The target is a protein from Pseudomonadota containing an AsnC/Lrp transcription regulator ligand-binding domain, and the sequence used may be just one domain of it. The site spans helices, strand edges and their connecting loops, and the binder is a nanobody. All structures and binding effects described here are computed, not measured.

Target sequence: MAFVEVRLSDTRESALRDFNEAARGIPEIEECHLIAGGFDYLLKVRTPGISSYRRVLAESISSLPYVASTSTYVAMEAVKELGP

Starting nanobody: DVQLQESGGGSVQAGGSLTLSCTASGLTSSDYKLGWYRQAPGKERELIATINSDGYAWYKDSVQGRFIITRDNTGDNTKSTVTLQMNRLKPEDTAVYYCNTLNTRTREHTWGQGTRVTVSS

Numbering runs sequentially along each chain, without an antibody scheme. Mutations are always in the nanobody, and target residues are labelled as such. Each variant is built on, and compared with, the current lead, initially the starting design.

What does A57Y+W58I do in CDR2?

Prediction: Affinity decreases sharply, and the complex cannot be modelled reliably. A57 only grazes target S63, while W58 rests against target P65. Aromatic rings pair well with proline, so losing tryptophan may matter, though the larger residue at 57 could also be responsible.

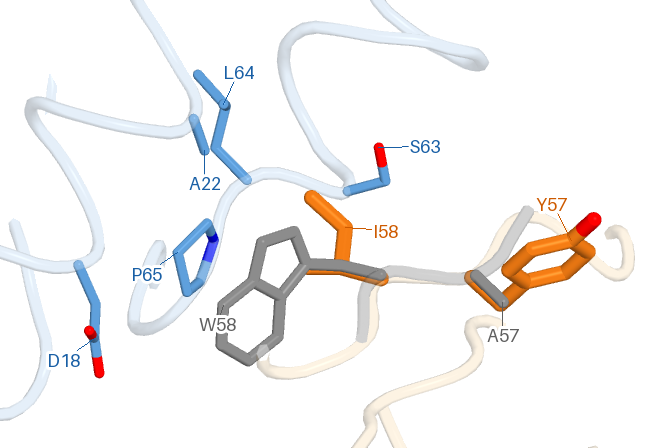
A57Y+W58I overlaid on the earlier pose near target S63 and P65, with old side chains gray, new ones orange and target residues blue. Each close-up shows one of several predicted models, with close polar atoms joined by dashes; the text follows the consensus of the predictions, so the two can differ.

How does N52T fare in the same loop?

Prediction: It comes out ahead and becomes the current lead. Asparagine hydrogen-bonds to the backbone of target A58, whereas threonine nestles against target S62 and S63. Its compact, branched shape may suit these small serines. Framework E44 also gains packing against target R12.

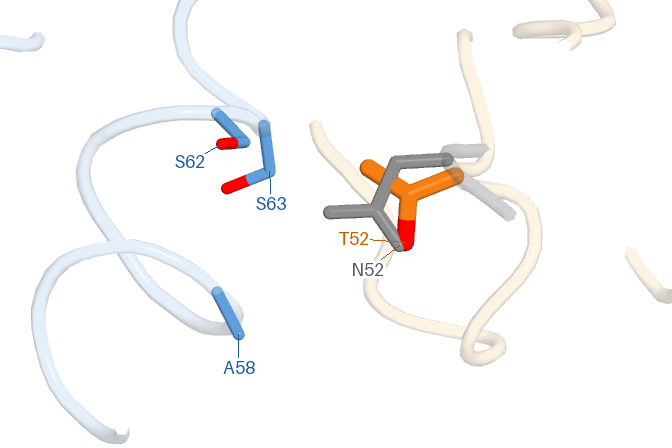
N52T beside target A58, S62 and S63.

What happens with Y56H?

Prediction: This is a poorer predicted binder. Y56 lies against target A58 and E59 and hydrogen-bonds to the latter. Histidine keeps only the packing on target E59, so its smaller ring probably covers less of the helix.

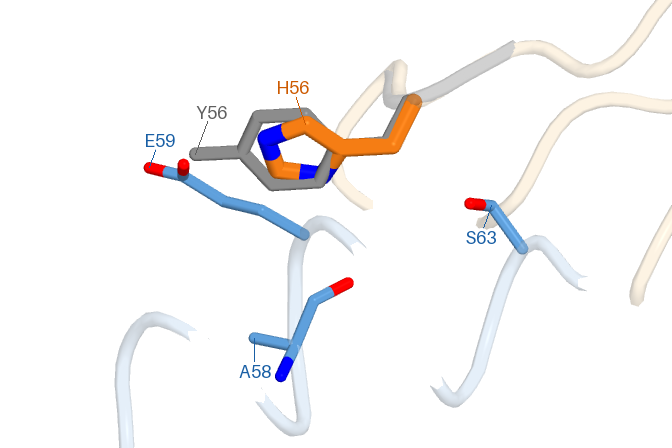
Y56H beside target A58, E59 and S63.

What about K33Y+W58V+H109Q, spread over all three CDRs?

Prediction: The set is very harmful, leaving no dependable model of the complex. In the lead, K33 hydrogen-bonds to the backbone of target S62, L64 and V67, W58 covers target P65, and H109 bonds to target S9. Lysine's ammonium group suits clustered carbonyls in a way tyrosine cannot copy, but no mutation can be singled out.

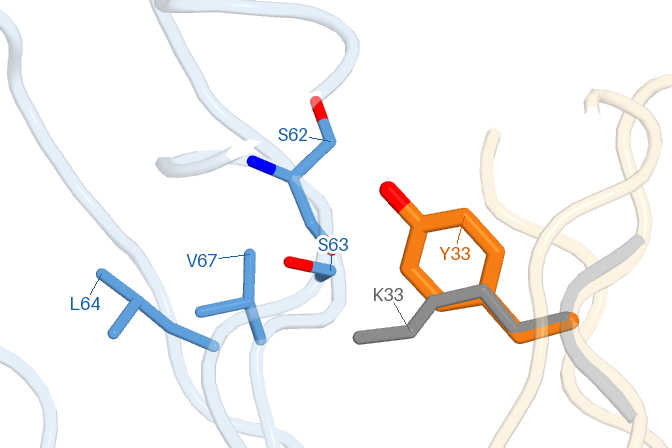
K33Y overlaid on the earlier pose near target S62, L64 and V67.

Where does T50N+T104G leave the design?

Prediction: Affinity increases, making this the current lead. T50 hardly reaches target S63, but asparagine's longer side chain hydrogen-bonds to its backbone. Position 104 only skims target A68 and S69 with either residue. The new bond is a plausible cause, although neither mutation is tested alone.

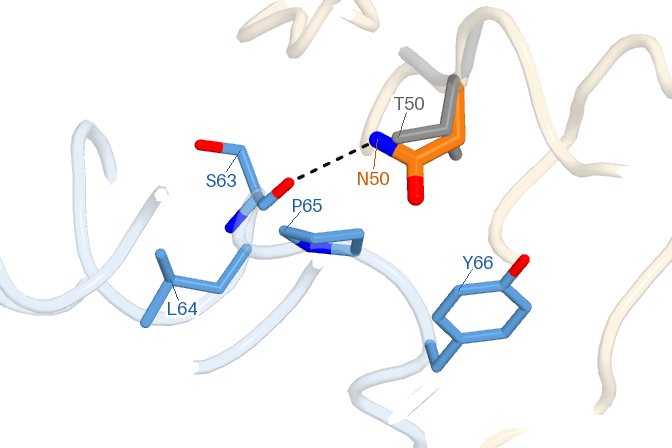
T50N near target S63, L64, P65 and Y66.

What is the effect of S30N in CDR1?

Prediction: It is harmless, with about the same affinity, and is not kept. Neither residue makes lasting contact with the target.

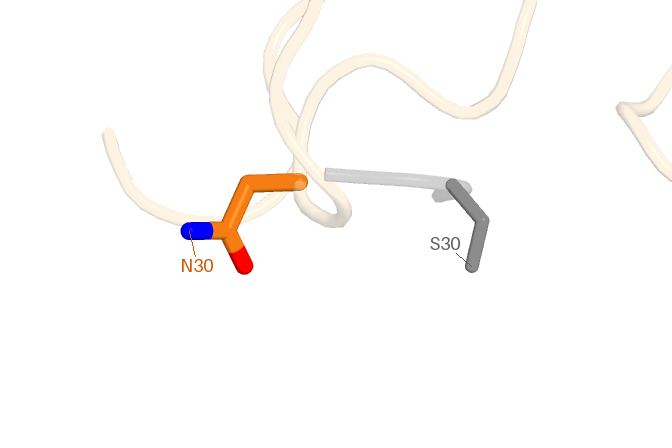
S30N with the earlier binder overlaid on the new pose and no target residue near enough to draw.

How does Y56F+R107L compare?

Prediction: It falls far behind, with no trustworthy binding position. Y56F removes a hydroxyl but keeps the ring that lies against target A58 and E59. R107L shortens and neutralizes a CDR3 side chain that rests on target R7 and A68. Either could contribute.

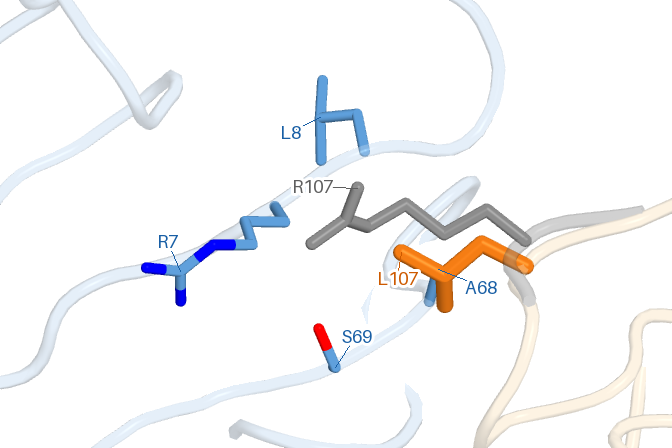
R107L overlaid on the earlier pose near target R7, L8 and A68.

What follows from Y56V+L102F?

Prediction: Affinity drops steeply. Valine at 56 touches target E59 and S63 instead of A58 and E59, while phenylalanine at 102 meets target S9 and A68 as leucine does. R107 gains a bond to the backbone of target L8 but leaves target A68. E44 loses its bond to target S14, and T52 leaves target S62. These scattered changes suggest that the nanobody sits differently.

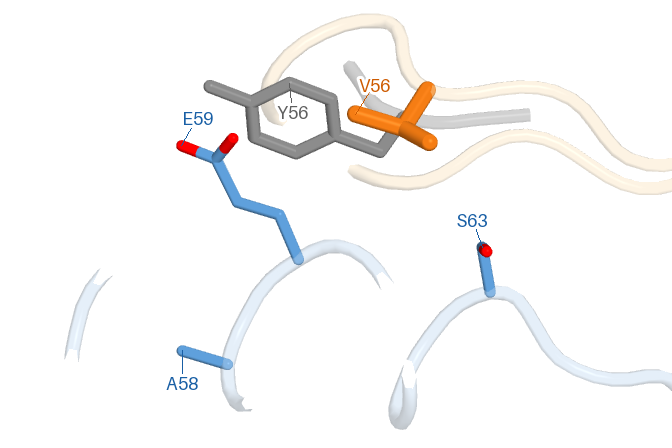
Y56V beside target A58, E59 and S63.

And R107T on its own?

Prediction: This is a much poorer predicted binder. Threonine still touches target A68 but no longer reaches target R7. Although that removes a close pairing of positive charges, arginine's reach and packing appear to be worth more than any repulsion costs.

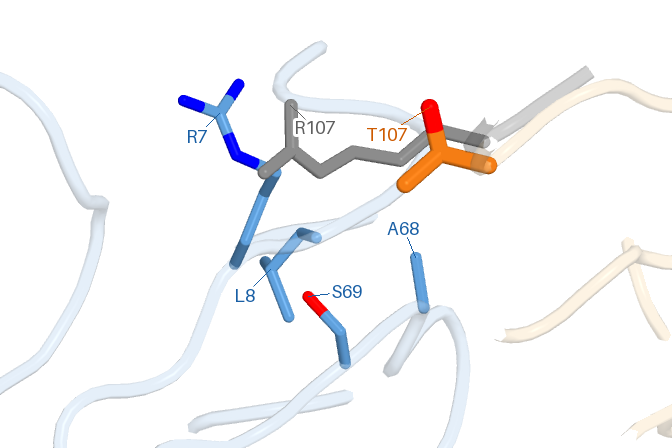
R107T near target R7, L8, A68 and S69.

What does W58Y do?

Prediction: It is strongly harmful. Tyrosine still lies against target P65, yet N50 loses its backbone bond to target S63 and T52 leaves target S62. Tryptophan's broader double ring may hold CDR2 in position for these neighbouring contacts.

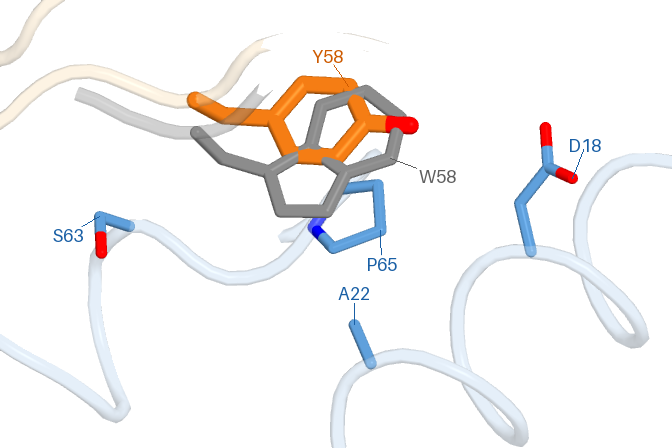
W58Y near target D18, A22, S63 and P65.

How about Y56R+L102I+R107F?

Prediction: Affinity decreases greatly, and the model no longer places the nanobody with confidence. The mutations replace the ring against target A58 and E59, reshape the contact with target S9 and A68, and remove the arginine beside target R7. The last could be enough, given R107T, but the effects cannot be separated.

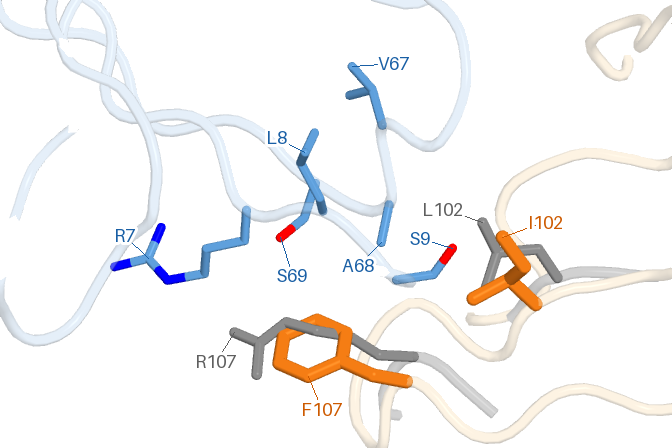
L102I+R107F overlaid on the earlier pose near target R7, S9 and A68.

What comes of T52Y?

Prediction: It ends up far behind, without a reliable bound structure. Threonine sits close against target S62 and S63, where there is probably too little room for a tyrosine ring.

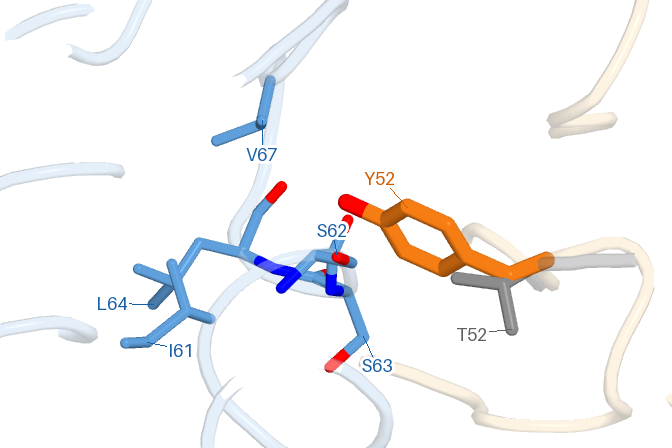
T52Y overlaid on the earlier pose near target S62, S63 and L64.

What is the result of N50T+T52N+A57P?

Prediction: Affinity is about unchanged, and the lead stays. Position 50 gives up its bond to target S63, and position 52 trades packing on target S62 and S63 for its original backbone bond to target A58. Proline, like alanine, only grazes target S63. The contacts do not explain why undoing these earlier mutations costs so little here.

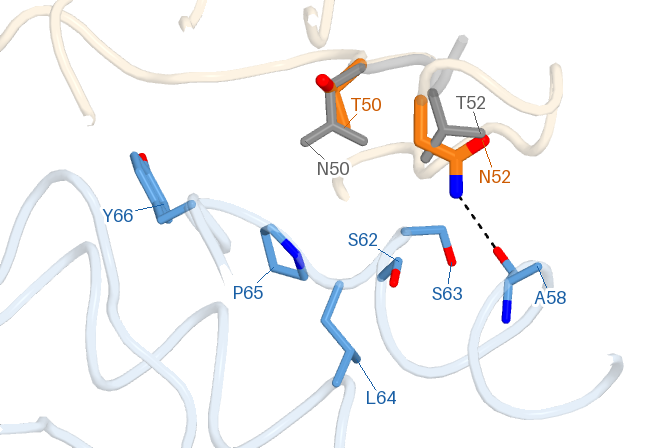
N50T+T52N near target A58, S62, S63 and P65.

How does Y32K+D54L+L102V perform?

Prediction: The combination is helpful and becomes the current lead. Position 32 has no stable target contact before or after. D54 barely reaches target A58, whereas leucine rests against target E59, and removing a negative charge near that glutamate may help. V102 retains contact with target S9 and A68. New hydrogen bonds join T52 to target E59, the G104 backbone to target S69, and R107 to the backbone of target L8. Meanwhile, R107 leaves target A68, and H109 loses its earlier contacts with target S9. Credit belongs to the set as a whole.

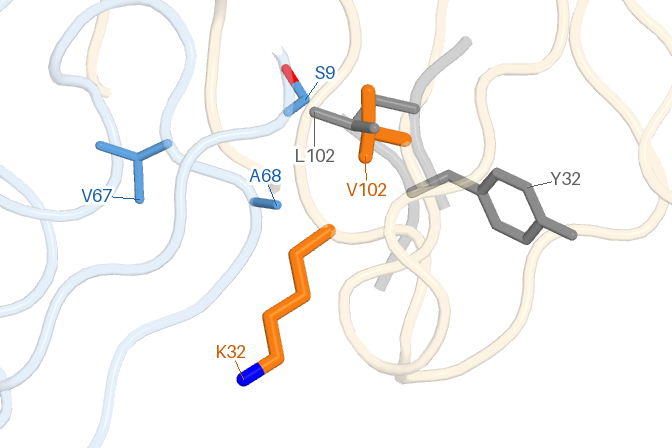
Y32K+L102V with target S9, V67 and A68.

What happens with K33G+T52I+Y56H?

Prediction: This is a far poorer predicted binder, with no credible pose. Glycine removes the side chain that bonds to the backbone of target S62, L64 and V67. Isoleucine lacks the hydroxyl that T52 offers target E59, and histidine shrinks the ring now lying on target V56 and E59. Any of these could contribute.

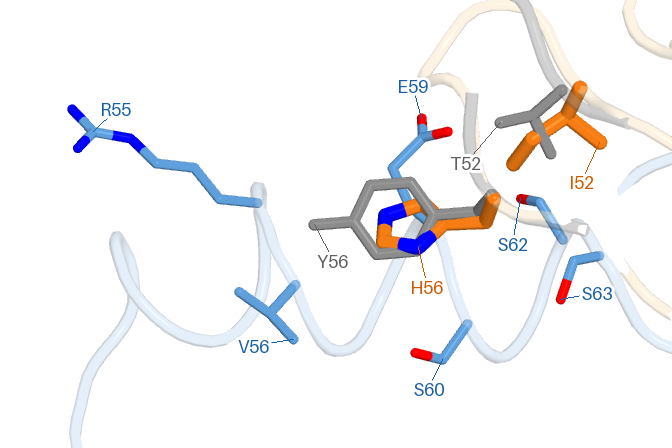
T52I+Y56H overlaid on the earlier pose near target V56, E59, S62 and S63.

What about T52N+V102L, which restores two starting residues?

Prediction: Affinity falls sharply. N52 bonds to target S62 and the backbone of target A58, giving up threonine's packing and its bond to target E59. L102 still meets target S9 and A68. Contacts appear between W58 and target D18, R107 and target A68, and H109 and target S9. However, L54 leaves target E59, G104 loses its bond to target S69, and R107 loses one to the backbone of target G38. The effect of these residues seems to depend on their surroundings.

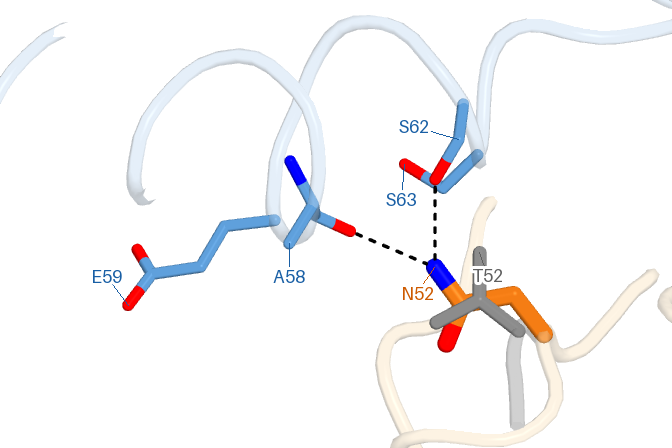
T52N beside target A58, E59, S62 and S63.

Where does L54H+W58L land?

Prediction: It lands far behind, and its placement on the target is uncertain. Histidine replaces the leucine against target E59, and leucine replaces the tryptophan over target P65. The loss fits the other replacements of W58, though L54H may add to it.

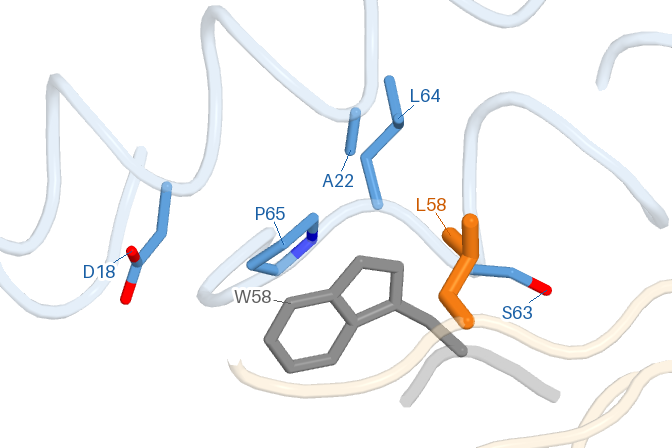
W58L near target D18, A22, S63 and P65.

What does L54R+Y56F+A57R do?

Prediction: The set is harmless, with no clear gain, and is not kept. R54 lies against target E59 as leucine does, F56 keeps tyrosine's contacts with target V56 and E59, and R57 only grazes target S63. In this setting, the ring at 56 appears to matter more than its hydroxyl.

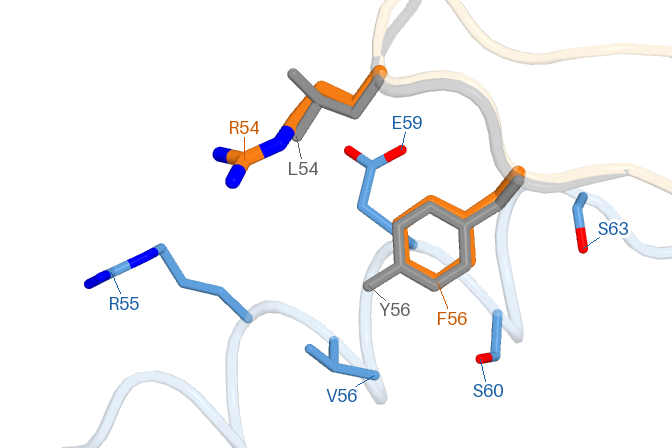
L54R+Y56F near target R55, V56, E59 and S63.

The best design overall carries Y32K+T50N+N52T+D54L+L102V+T104G. It is a far better predicted binder than the start, with a confidently modelled interface.

Final nanobody: DVQLQESGGGSVQAGGSLTLSCTASGLTSSDKKLGWYRQAPGKERELIANITSLGYAWYKDSVQGRFIITRDNTGDNTKSTVTLQMNRLKPEDTAVYYCNTVNGRTREHTWGQGTRVTVSS

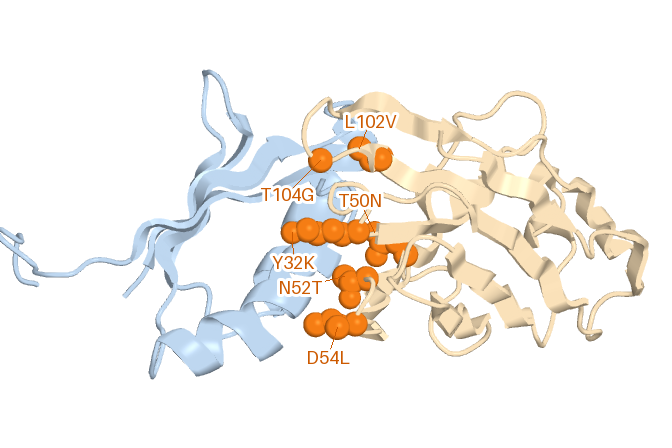
The final complex, with the target pale blue, the nanobody pale orange and side chains that differ from the start shown as orange spheres.

Against this target, the predictions favor tryptophan at 58 over target P65 and arginine at 107, which in the final model lies against target R7, bonds to the backbone of target L8 and G38, and forms a salt bridge with target D40. They also favor a tyrosine or phenylalanine ring at 56 and compact threonine at 52, beside target E59, S62 and S63. Leucine or arginine fits at 54. N50, V102 and G104 belong to favorable combinations, with their individual effects unresolved.

K33 supplies a donor to the backbone of target S62, L64 and V67 and seems worth keeping, although it is never mutated alone. The untested framework contacts also persist: Y37 on target Y66, L47 on target P65 and Y66, E44 and R45 at target R12, and K60 paired with target D18. The predictions argue against a bulky ring at 52, a smaller side chain at 58, histidine at 56, and shortening R107 merely because it lies near another positive charge.